Side-chain swaps in a minibinder against an ABC transporter ATP-binding protein

A binder for this site on an ABC transporter ATP-binding protein from Actinomycetota faces a mixed surface. Aromatic and aliphatic side chains, spread over helices and loops, lie beside charged groups and exposed backbone, so the binder has to cover nonpolar patches without stranding their polar neighbors. The starting design is a 68-residue minibinder that meets the site with two helices. All structures and outcomes here come from computation, and no binding has been measured.

Target sequence: MSRASGDAVVAPTALIACEHVSVSYGEGRAGVTALDAVELAVEPGEKLALWGRSGSGKTTVLHALGGLVAPSEGRVLWKGRDLSSLDAGARGRARARGIAYVFQGSNLLPHFTAFENVAFACAVSAQPDASTTMGVENTPEQLLELVGLGSKLDALPGELSGGEAQRVAIARALAQQPELLLCDEPTGHLDSDTAERVLDLIEGLQREFGFALVTATHDAGVAARAERIVELINGRLVTASLT

Starting design: MRRRSSKDEDEMLMRIIPKLEKHLKELQEELEKSGDDSEEGIELRIELQILEDQLEILRKYMRERRRR

Each mutant is made from and compared with the working design, the best so far, which is initially the starting design. Target residues are marked as such, and all others belong to the binder.

I46T/D53E/I57W alters the second helix, where I46 lies against target H63 and L68, D53 touches target G92 and pairs with target R95, and I57 meets target V124 and Q127. Following these swaps, the target is predicted to be bound far worse, and the mutant is dropped. T46 adds a hydrogen bond to target H63, E53 keeps the salt bridge and W57 also reaches target A123, but the binder shifts and L58 loses its contacts. The bulky tryptophan may displace the helix, although no swap is tested alone.

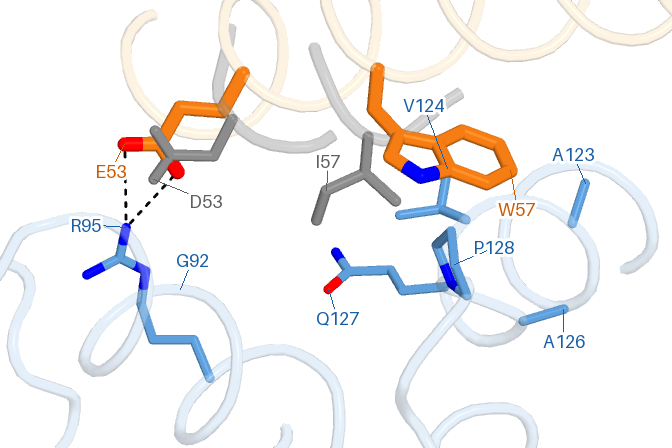
I57W and D53E, with old side chains in gray, new ones in orange and target residues, including R95, V124 and Q127, in blue. Throughout, dashed lines are the polar contacts of just the one model drawn; some don't hold up in repeat predictions, and the text doesn't count them.

L13E/I42T replaces the side chains resting on target A123 and Y25, respectively. Relative to the working design, the pair weakens the predicted association and is set aside. E13 finds no stable partner and T42 only grazes target H63, so the likely cost is the loss of two nonpolar contacts.

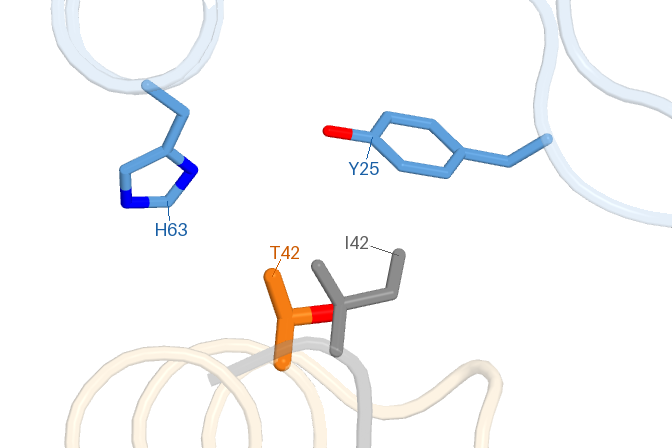
I42T beside target Y25 and H63.

Q54Y/E56A changes a glutamine lying on target F120 and V124 and a glutamate with no lasting target contact. With these swaps, the modelled binder holds the target about as firmly, and the working design stands. Y54 retains both partners, adds target A96 and hydrogen-bonds to target Q176, yet these extra contacts bring no evident gain.

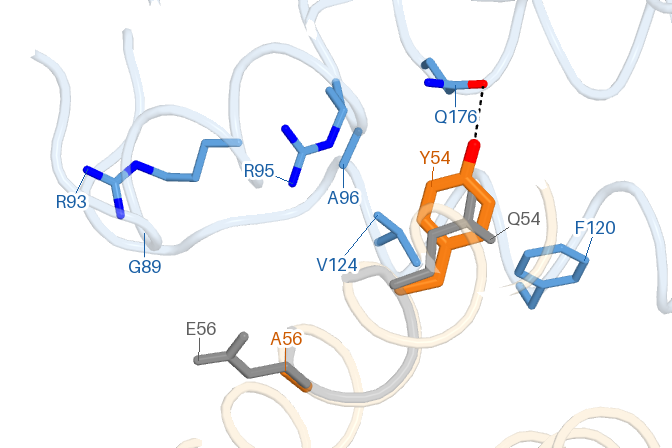
Q54Y and E56A with target residues including A96, F120, V124 and Q176.

In M12V/I50Y/Q54L, the original residues touch target A119 (M12), target L68 and F103 (I50), and target F120 and V124 (Q54). The combination seems to hurt predicted binding and is not kept. V12 moves to target F115, L54 adds target A96, and Y50 gives up target F103 for a hydrogen bond to target Q176. Lost packing may contribute, as may repulsion from K60, which now sits near target R93.

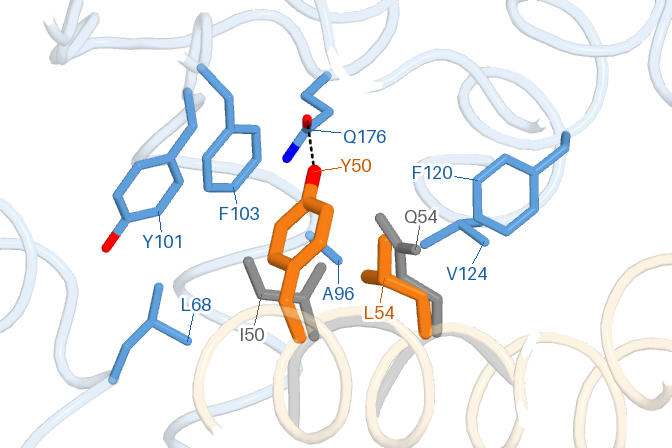
Q54L and I50Y among target L68, F103, F120 and Q176.

I16L/L20W/I46N changes two first-helix residues that each cover target F112 and F120, plus the isoleucine on target H63 and L68. If these swaps are made, computed binding goes down, so they are discarded. L16 trades target F120 for target E116, W20 loses target F112, and N46 hydrogen-bonds to target H63. Poorer coverage of the two phenylalanines is a plausible cause, along with lost hydrogen bonds from K19 to target H111 and from E47 to target N107.

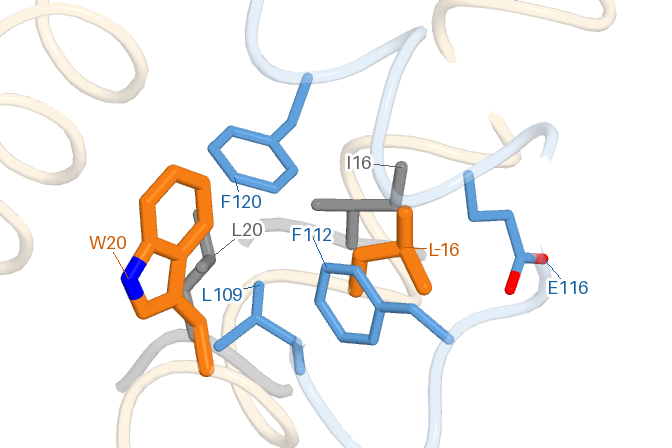
I16L and L20W with target L109, F112, E116 and F120.

I57A/E64P replaces the isoleucine on target V124 and Q127 and a glutamate without a steady target partner. For this pair, predicted binding gets worse, and neither swap is retained. A57 reaches only target V124, while H23 loses target L109 and Q49 loses target L68. Alanine offers less surface and proline can disturb a helix, so either could be responsible.

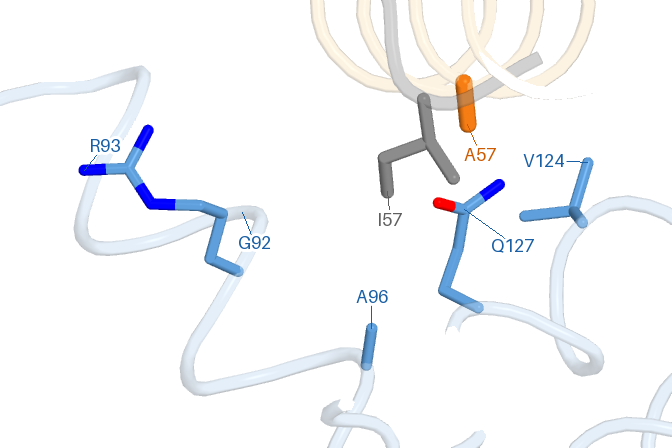
I57A near target A96, V124 and Q127.

K19I/Q49W/D53L makes three polar positions hydrophobic. K19 touches target F112, hydrogen-bonds to the backbone of target H111 and pairs with target E116, while Q49 meets target L68 and D53 meets target G92 and R95. Following the swaps, the target is expected to be bound far worse, and the mutant is rejected. No reliable binding arrangement emerges, so new contacts cannot be assigned, but removing two salt bridges at once may be part of the reason.

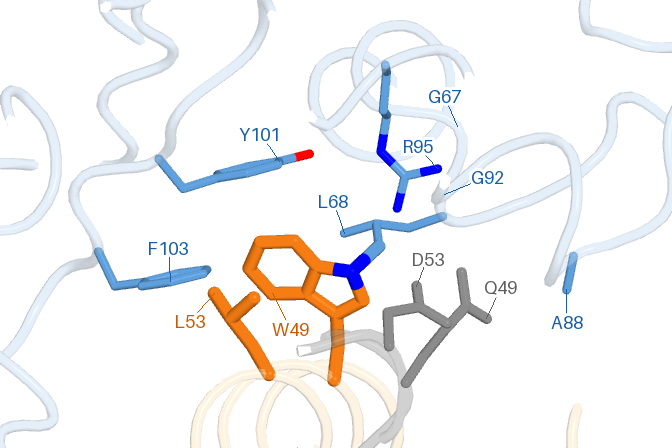
Q49W and D53L with target L68, G92 and R95.

L13F/I16L/D37F alters the leucine on target A123, the isoleucine on target F112 and F120, and a loop aspartate that brushes target G26. Relative to the working design, it leaves the predicted association about the same and is not adopted. F13 spans target A119, F120 and A123, L16 meets target F112 and E116, and F37 covers target Y25 and G26. Losses elsewhere, including the hydrogen bond from E47 to target N107, may offset the added packing.

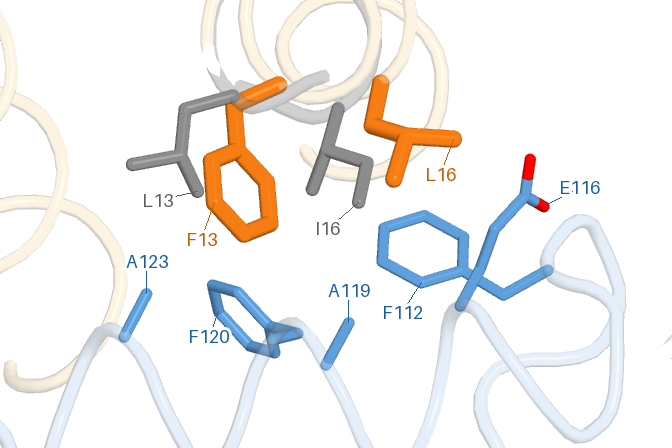
I16L and L13F facing target F112, E116, A119, F120 and A123.

L13V/L20P/I42L changes the residues on target A123, on target F112 and F120, and on target Y25, respectively. With these swaps, the binder is predicted to hold the target less firmly, and they are left behind. V13 and P20 keep those partners, but L42 scarcely reaches target Y25. That looser contact, or strain from a proline inside the first helix, could explain the decline.

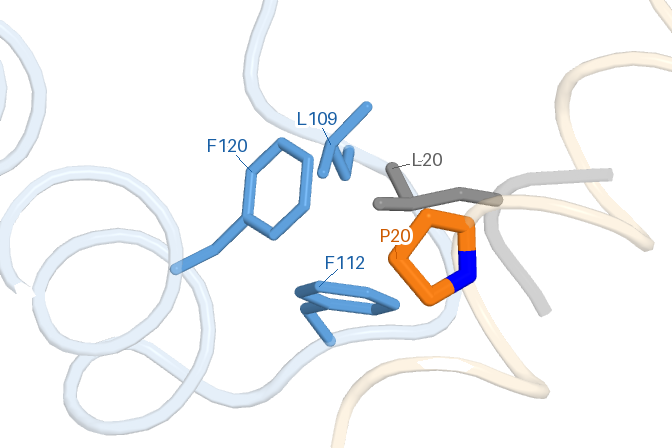
L20P next to target L109, F112 and F120.

D37W/Q49M/L58M replaces the aspartate near target G26, the glutamine on target L68 and the leucine on target A123 and V124. The set appears to hurt modelled binding and is dropped. W37 lies on target Y25 and G26, M49 adds target R95, and M58 exchanges target A123 for target F120. These contacts do not explain the result.

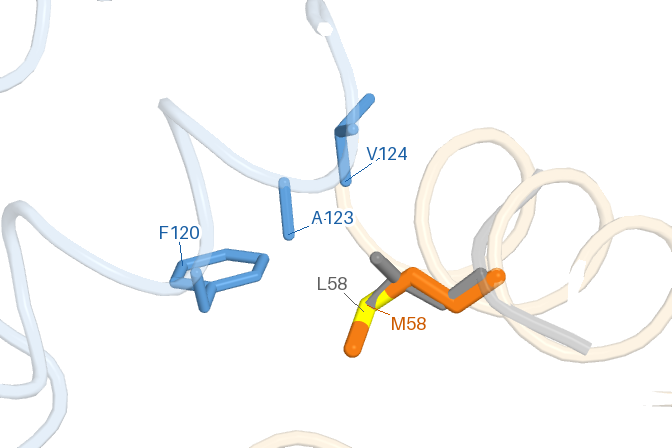
L58M beside target F120, A123 and V124.

D37L/E43S removes two acidic side chains with marginal contacts, D37 at target G26 and E43 at target T59 and H63. If both swaps are made, predicted binding stays roughly level, and the working design is unchanged. L37 settles against target Y25, G26 and A30, while S43 has no stable contact. Extra packing from this loop apparently adds little.

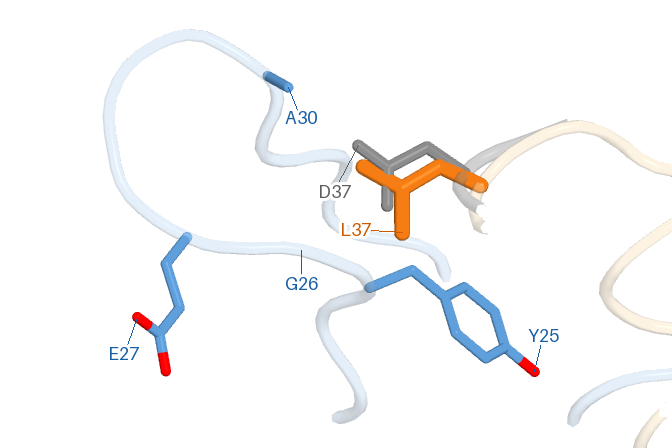
D37L with target Y25, G26, E27 and A30.

I50M/Y61K/M62L changes the isoleucine on target L68 and F103 and two second-helix residues that make no steady target contact. Here predicted binding gets better, and the mutant becomes the working design. M50 keeps both partners, K61 hydrogen-bonds to the backbone of target A123 and A126, and L62 remains unengaged. Elsewhere, I46 gains target V69, L58 gains target F120 and L13 loses target A123. Lysine suits exposed backbone carbonyls and flexible methionine may fit its nonpolar patch more easily, but their contributions cannot be separated.

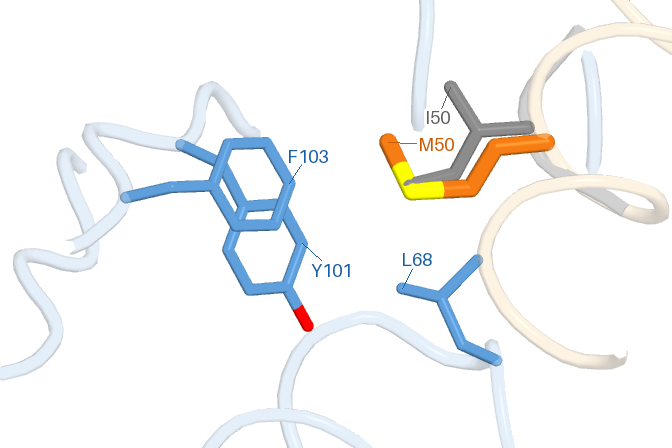
I50M against target L68, Y101 and F103.

Q49Y/L51W replaces a glutamine that now hydrogen-bonds to the backbone of target L68 and a leucine on target L109. Following these swaps, the target is predicted to be bound about as well, so they are not carried forward. Y49 rests against target L68, and W51 spans target L109 and F120. The added aromatic contact may merely balance the lost hydrogen bond.

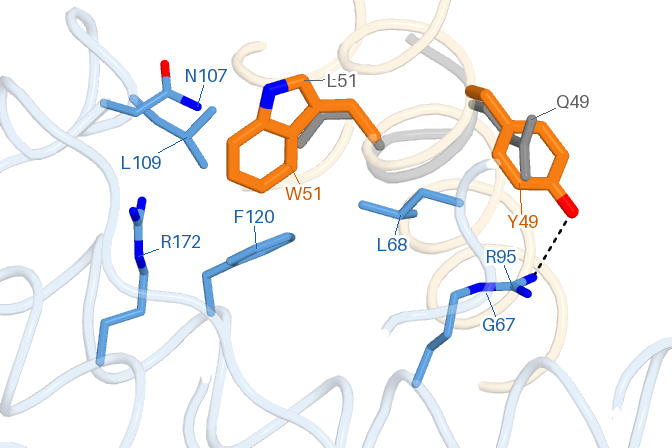
Q49Y and L51W with target residues including L68, L109 and F120.

I16K/D53E puts a charge in place of the isoleucine on target F112 and F120 and lengthens the acid paired with target R95. Relative to the working design, it strengthens the computed association, and both swaps are carried forward. K16 still lies on target F112 and forms a salt bridge with target E116, while E53 keeps the bridge to target R95. M12 gains target F115 and E116 and L13 gains target F120, whereas R15 loses its bridge to target E116, and K19 loses target F112 and its hydrogen bond to target H111. Lysine plausibly suits this spot by offering a nonpolar stem to the ring and a charged tip to the acid, although E53 may share the credit.

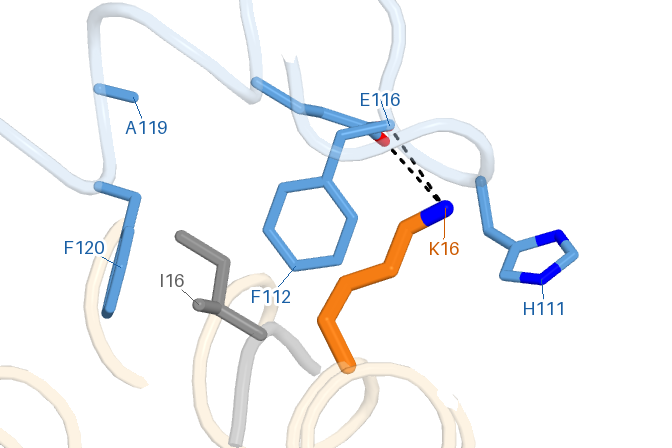
I16K near target F112, E116 and F120.

D37Y/E53N changes the loop aspartate, now resting on target G26, and the glutamate paired with target R95. With this pair, the binder is expected to hold the target about as firmly, and the working design stays. Y37 covers target Y25 and G26, while N53 only skims target R95. Either the salt bridge matters little or the new loop contact compensates for it.

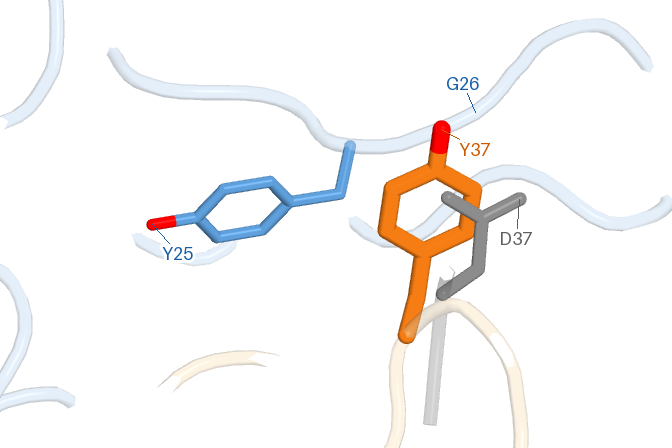
D37Y beside target Y25 and G26.

E43F/Q54Y replaces a glutamate with no stable target contact and the glutamine on target F120 and V124. The pair seems to hurt predicted binding severely and is discarded. The binder cannot be placed on the target with confidence, leaving no contacts from which to judge either swap.

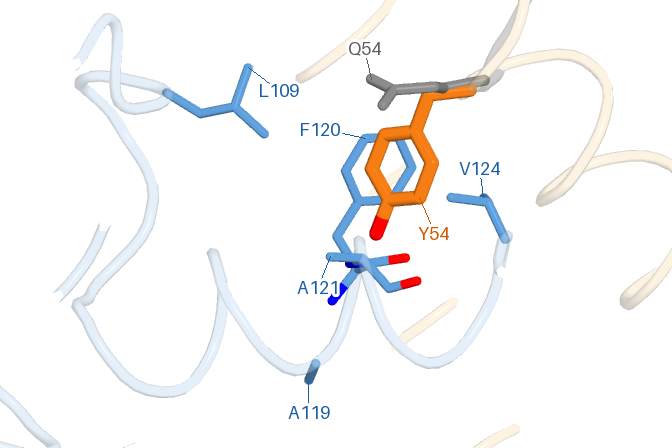
Q54Y, with the mutant laid onto the earlier design's pose, near target L109, F120 and V124.

M1S/Q54Y combines the same swap at the glutamine on target F120 and V124 with one at the unengaged N-terminus. If these swaps are made, computed binding falls steeply, and the working design is retained. S1 makes no steady contact, and Y54 touches only target F120. Tyrosine is the likelier cause, since it is common to both steep losses in this background. Its earlier tolerance alongside E56A suggests that room for the ring depends on the surrounding sequence.

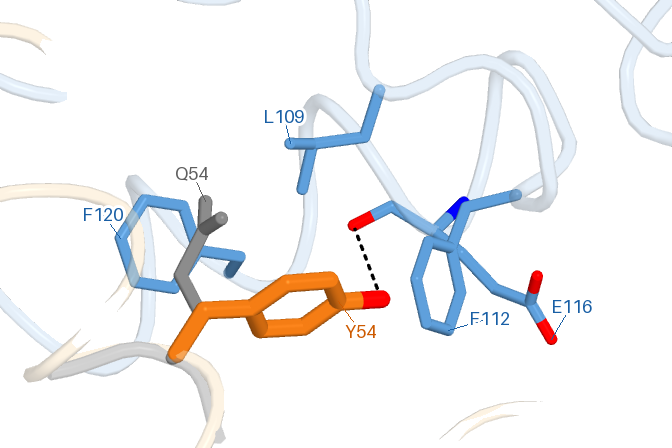
Q54Y, with the old binder laid onto the new pose, near target L109, F112, E116 and F120.

The best design overall carries I16K/I50M/D53E/Y61K/M62L and is predicted to bind better than the starting design.

Final design: MRRRSSKDEDEMLMRKIPKLEKHLKELQEELEKSGDDSEEGIELRIELQMLEEQLEILRKKLRERRRR

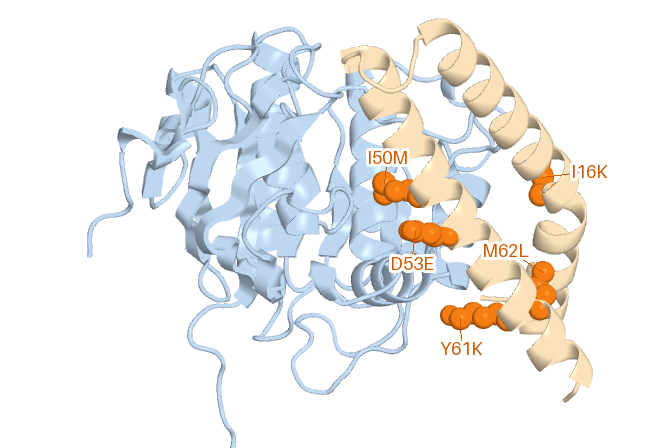
The whole final complex, with the target in pale blue, the binder in pale orange and the side chains that differ from the start as orange spheres.

The predictions favor a largely aliphatic core drawn from both helices. L13, L20, L51 and L58 gather on target F120, with L20 also covering target L109 and F112. M12 meets target F115, I42 meets target Y25, I46 and M50 cover target L68 and its surroundings, and Q54 and I57 lie on target V124. Around this core, the favored side chains are long and charged, each with a partner: K16 for target E116, E53 for target R95 and K61 for the backbone of target A123. These arrive in combination with other swaps, so their individual worth is uncertain, and the charge at position 53 can be given up alongside D37Y.

The predictions disfavor mutants that put proline in a helix, small or polar residues at positions 42, 46 or 57, or hydrophobic residues at several polar contacts at once. Extra bulk brings no predicted gain in the mutants that place it at positions 13, 37, 49 or 51, and aromatic rings at 20, 50 or 57 accompany losses. In the improved design, the predictions favor keeping glutamine at position 54 and avoiding tyrosine.